Designing a Minibinder Against a Bacterial MmcQ-like Protein

The site on this bacterial MmcQ-like protein posed a problem of mixed chemistry. Its loops and strands set aromatic rings and methionines beside lysines, histidines and aspartates, so a binder had to cover greasy surfaces without stranding nearby polar groups. All structures and effects on binding described here were computed from models of the complex, not measured.

Target sequence: MDVDAARQYLLGKPEAIEDYPFGPDVAVMKVRGKMFATLSLSDGEGRMNLKCDPDQALALRDIFPAVIPGYHMNKKHWNTVLLDGSIPEGELSRMIDHSYALVVRSLPKAIREGMALRHGPDILTP

Starting binder sequence: SEEEEFLRRYRRLSPANKAKVKAEARAWWRKHLGGDDDFSDEDDEEAVQDMLAFLFRPLSHFLAQL

Here is the predicted structure of the unmutated complex.
Amino acid sequence: MDVDAARQYLLGKPEAIEDYPFGPDVAVMKVRGKMFATLSLSDGEGRMNLKCDPDQALALRDIFPAVIPGYHMNKKHWNTVLLDGSIPEGELSRMIDHSYALVVRSLPKAIREGMALRHGPDILTP
Amino acid sequence: SEEEEFLRRYRRLSPANKAKVKAEARAWWRKHLGGDDDFSDEDDEEAVQDMLAFLFRPLSHFLAQL
């Protein structure tokens, strides 16, 4: 999964929007005003920041060399994922889905319940 | 770089002014990114500076006033 494919997958999440609050070099993917991912290039290589349960974040860092503590992020709750080709596409999709679901779960109850009605309850499942 | 200059200026601030920058960063992060725990005050000054490095553009004006 290259940067363009990652961007398409991220923006394919229900009600995802792209924003640039840090400046033009970093895309921030939001759902209902909350960041669930960043996407950027560093020396031509794609990078994502993704939210993750703390225990799973540590486990992923042990499994995948391309998963590192969240760069410029809270390192307990965020990983940086390098788009260097070493991580299978299915694994990257699962990491994105996990981040999205964690953020949707953190939305106010009325908002997340409304989203589940419009898009199905699977948006809440990491 | 602008990021490096921002961090150099931050490091030279008094403890009181560093606290003001961190409070402003936390408010900005909450307003624009929505995360509850994403910008923590609990920790390691190195971890705080790493997060501030994302904020050199949005906070440059605030820092310049200190």

The 66-residue binder met the target through its second and third helices and the loop between them. Each trial mutated the baseline, meaning the best design so far.

Trial 1. W29Y+R57L was predicted to bind much more weakly than the baseline. In helix 2, W29 had packed against target F22, M35 and M73, whereas the smaller tyrosine only grazed M35, M73 and W78. In helix 3, leucine could not maintain the salt bridge from R57 to target D25. Either loss could have been responsible.

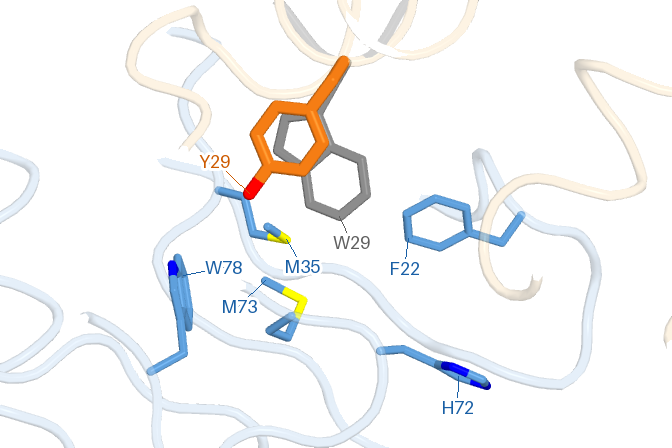
W29Y near target F22, M35, H72, M73 and W78, with the old side chain gray, the new one orange and target residues blue. Here and below, any dashes link polar atoms that lie close in one sampled model; the discussion ignores those that don't recur across predictions.

Trial 2. L55A sharply lowered predicted affinity. Alanine in this helix 3 position still touched target F22, but binder W29 lost its packing on target M35, and binder H32 and L33 lost backbone hydrogen bonds to target K30 and M35. Leucine's bulk may have helped hold helix 2 in place.

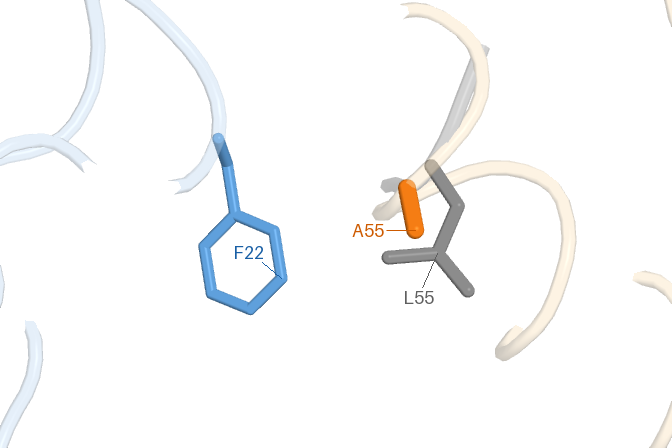
L55A beside target F22.

Trial 3. L33V+F39L ranked higher for predicted binding and became the baseline. At the end of helix 2, valine kept leucine's packing on target F22 and M35 and its backbone hydrogen bond to M35, while adding contact with P21. In the loop, L39 made a backbone hydrogen bond to target N74, where F39 had no steady contact. Binder D38 lost its salt bridge to target K51. The smaller side chains may have seated better, though neither was tested alone.

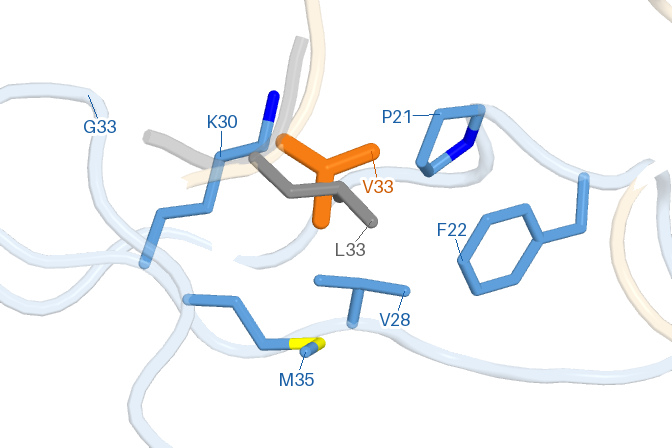
L33V among target P21, F22, V28, K30, G33 and M35.

Trial 4. F54L gave stronger predicted binding and was carried forward. The helix 3 phenylalanine had packed on target F22, V26, H72 and M73, while leucine retained only F22 and H72. Lost contacts did not explain the gain, but a flexible aliphatic side chain may have fitted between the two target rings more easily.

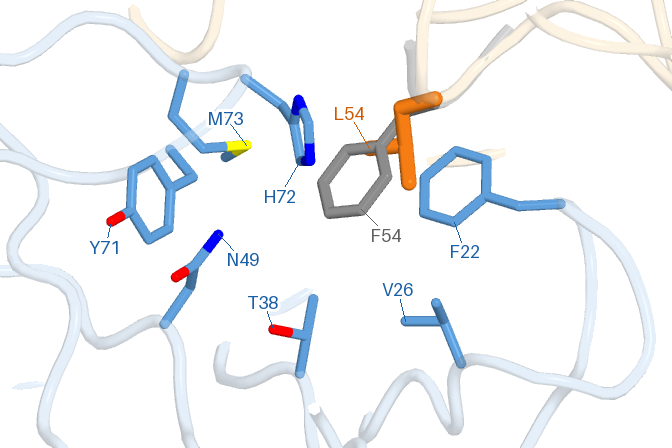
F54L among target F22, V26, T38, N49, Y71, H72 and M73.

Trial 5. D50S+M51A, both in helix 3, greatly reduced predicted affinity. Serine kept some of aspartate's hydrogen bonding to target H72 but lost the bond to its backbone and the salt bridge to target K75. Position 51 only brushed H72 before and after. The lost charge was a plausible cause, although the alanine could have contributed.

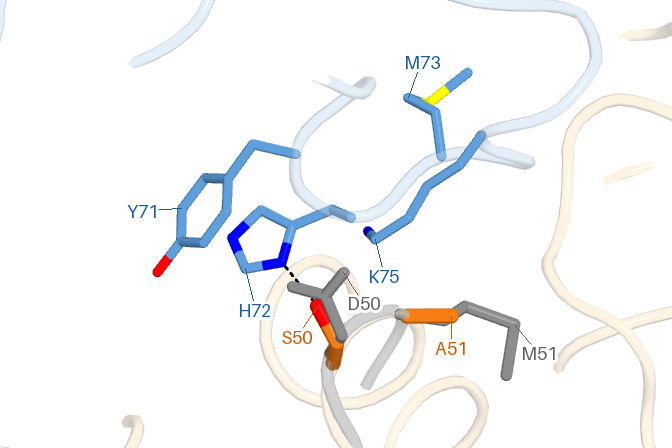
D50S+M51A near target Y71, H72, M73 and K75.

Trial 6. W28F+D50S ranked far lower for predicted binding. In helix 2, phenylalanine packed on target P21 and F22 as tryptophan had. S50 preserved the hydrogen bonding to target H72 but not the salt bridge to K75, suggesting that hydrogen bonds alone could not replace the charge.

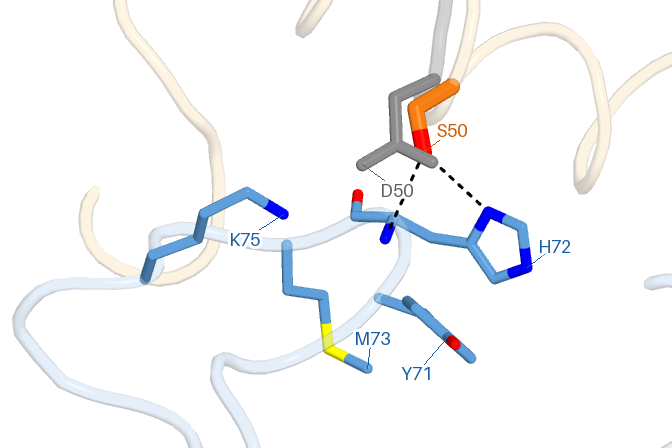
D50S, from the pair W28F+D50S, near target Y71, H72, M73 and K75.

Trial 7. D50S+L55M was expected to bind far more weakly than the baseline. Methionine took over leucine's packing on target F22. S50 hydrogen-bonded to target H72 and the backbone of Y71, but again lacked the K75 salt bridge. In the loop, binder D38 also lost its hydrogen bond to target W78.

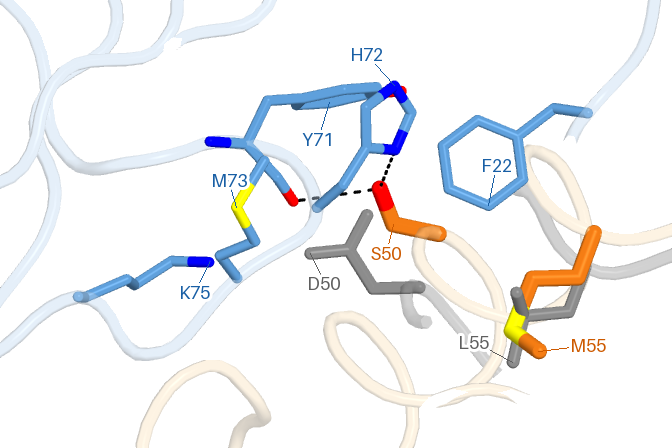
D50S+L55M near target F22, Y71, H72, M73 and K75.

Trial 8. G34N+D37E, both in the loop, lowered predicted affinity substantially. Asparagine packed on target K34, which glycine had hardly touched. Glutamate kept the salt bridge to target K51 and added a hydrogen bond to H77, but lost the backbone hydrogen bond to N74. The loop may have depended on glycine's backbone freedom or aspartate's shorter reach.

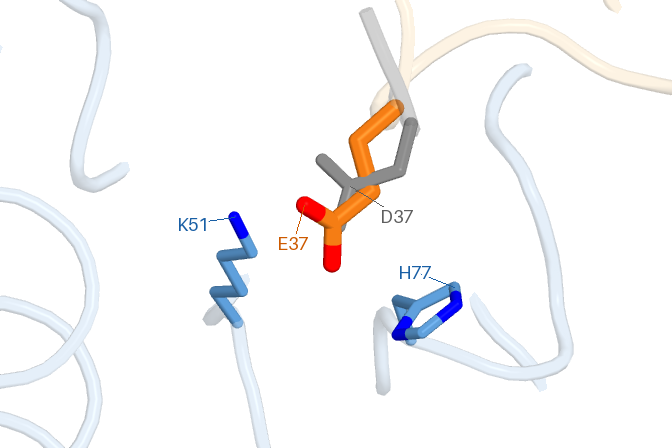
D37E beside target K51 and H77.

Trial 9. L55M alone ranked about equally for predicted binding, and leucine was retained. Methionine packed on target F22 just as leucine had. Together with the alanine result, this suggested that position 55 needed hydrophobic bulk more than one exact shape.

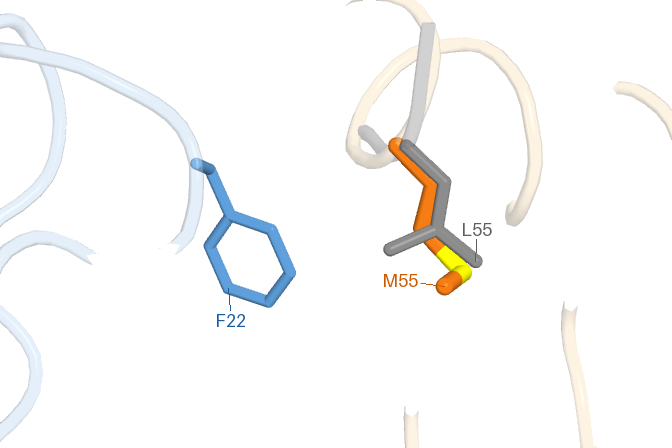
L55M beside target F22.

Trial 10. D50S alone was predicted to bind much more weakly. Serine still hydrogen-bonded to target H72, but lost the bond to its backbone and the salt bridge to K75. This mutation was therefore enough to account for the setbacks in trials 5 through 7. Every serine variant lacked the salt bridge, making it the likeliest cause.

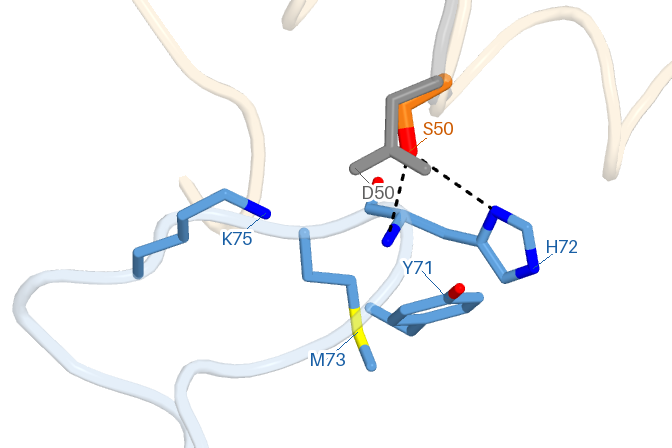
D50S near target Y71, H72, M73 and K75.

Trial 11. A47G left predicted affinity near baseline and was not adopted. Neither residue at this helix 3 position made steady contact with the target. Glycine tends to destabilize helices, but no clear cost appeared here.

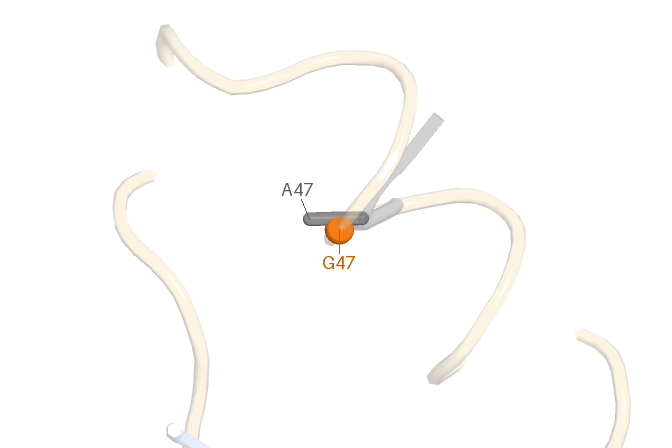
A47G, with no target residue close enough to be drawn.

Trial 12. W28F+S40P ranked higher for predicted binding and became the baseline. F28 kept the packing on target P21 and F22, and binder V33 regained a contact with P21 lost in trial 4. In the loop, proline replaced serine's hydrogen bond to the backbone of target M73 with packing on that residue. Proline may also have stiffened the loop, but neither mutation was isolated.

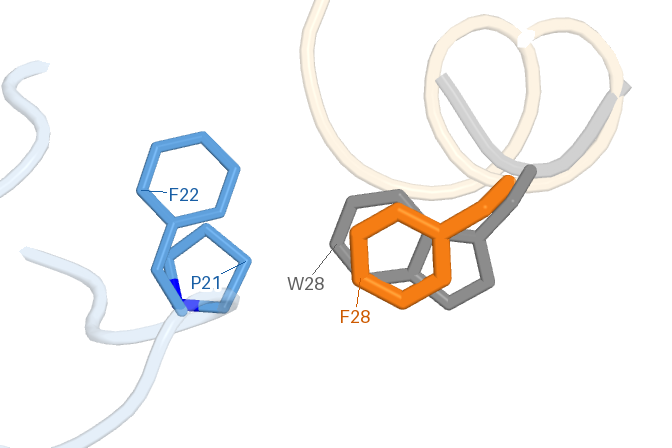
W28F beside target P21 and F22.

Trial 13. F28L+L54S gave far weaker predicted binding. L28 made no steady contact where phenylalanine had covered target P21 and F22, and polar S54 touched H72 but no longer F22. Binder W29 also lost its packing on target F22 and M35. Shrinking both side chains probably dismantled the hydrophobic cluster around F22.

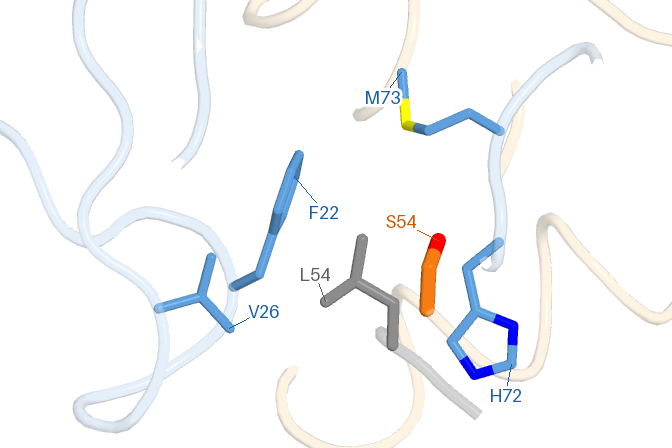
L54S near target F22, V26, H72 and M73.

Trial 14. H32W+R57T steeply lowered predicted affinity. In the baseline, H32 in helix 2 made a backbone hydrogen bond to target K30, and R57 paired with target D25. The variant could not be placed reliably on the target, so its contacts offered no explanation. Crowding by tryptophan and loss of the positive charge were both possible causes.

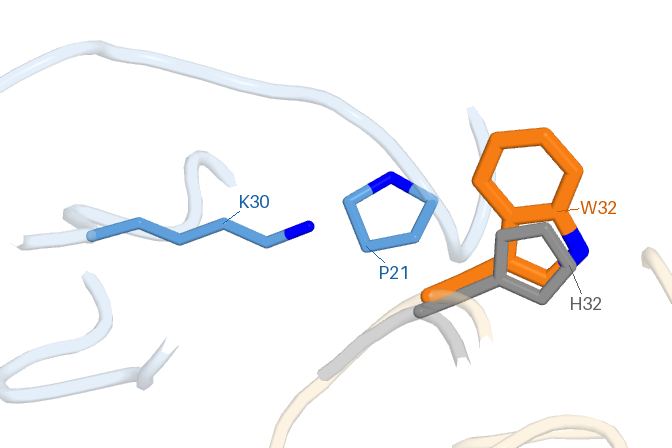
H32W near target P21 and K30.

Trial 15. L39I+M51A ranked far lower for predicted binding. I39 made a backbone hydrogen bond to target N74, which L39 by then only grazed, and position 51 remained marginal to target H72. However, binder W29 lost its packing on target F22 and M35. One or both mutations may have disturbed the binder's internal packing and shifted helix 2.

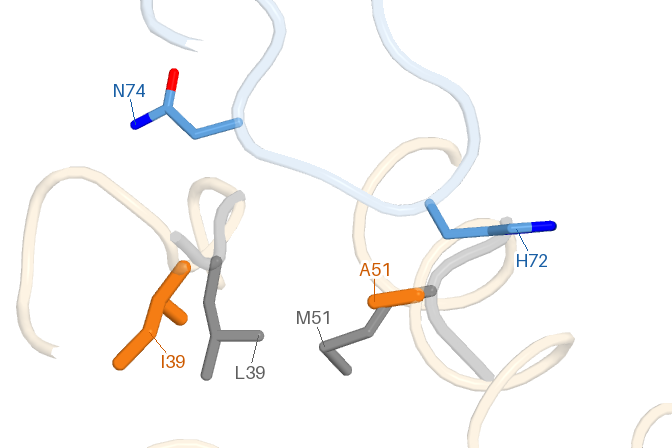
L39I+M51A near target H72 and N74.

Trial 16. D38N was predicted to bind far more weakly than the baseline. The loop aspartate had hydrogen-bonded to target W78 and, backbone to backbone, to N74. Asparagine still packed on W78 and bonded to the N74 backbone, but lost both original hydrogen bonds. Binder F28 and P40 also lost contact with target F22 and M73, respectively. A carboxylate is the stronger acceptor for an indole NH and may have anchored the loop better.

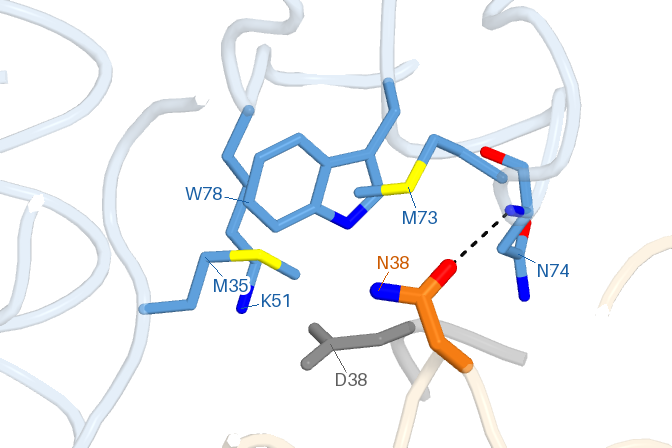
D38N among target M35, K51, M73, N74 and W78.

The best design came from trial 12 and carried W28F+L33V+F39L+S40P+F54L. Its predicted binding was far better than that of the starting design, and its interface was modelled with confidence.

Final binder sequence: SEEEEFLRRYRRLSPANKAKVKAEARAFWRKHVGGDDDLPDEDDEEAVQDMLALLFRPLSHFLAQL

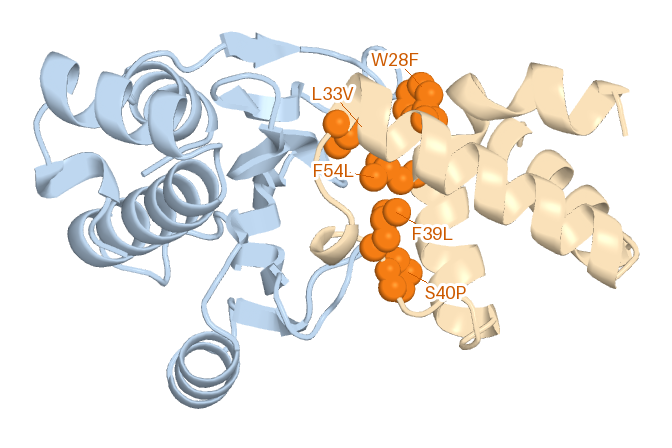
The final complex, with the target pale blue, the binder pale orange and side chains that differ from the start as orange spheres.

The predictions favored a hydrophobic cluster around target F22, extending to P21 and M35. The binder supplied it with aromatic F28 and W29, compact V33, leucine rather than phenylalanine at 54, and leucine or methionine at 55. Nearby, P40 packed on target M73.

Around this cluster, the clearest preferences were for binder D50, facing target H72 and K75, and binder D38, facing target N74 and W78. Neutral replacements at either position were strongly disfavored. Binder G34, H32, D37 (paired with target K51) and R57 (paired with target D25) also appeared worth keeping, though each was changed only alongside another mutation. The predictions argued against removing the acidic anchors, cutting the cluster's side chains down to alanine or serine, and assuming that more contacts meant tighter binding.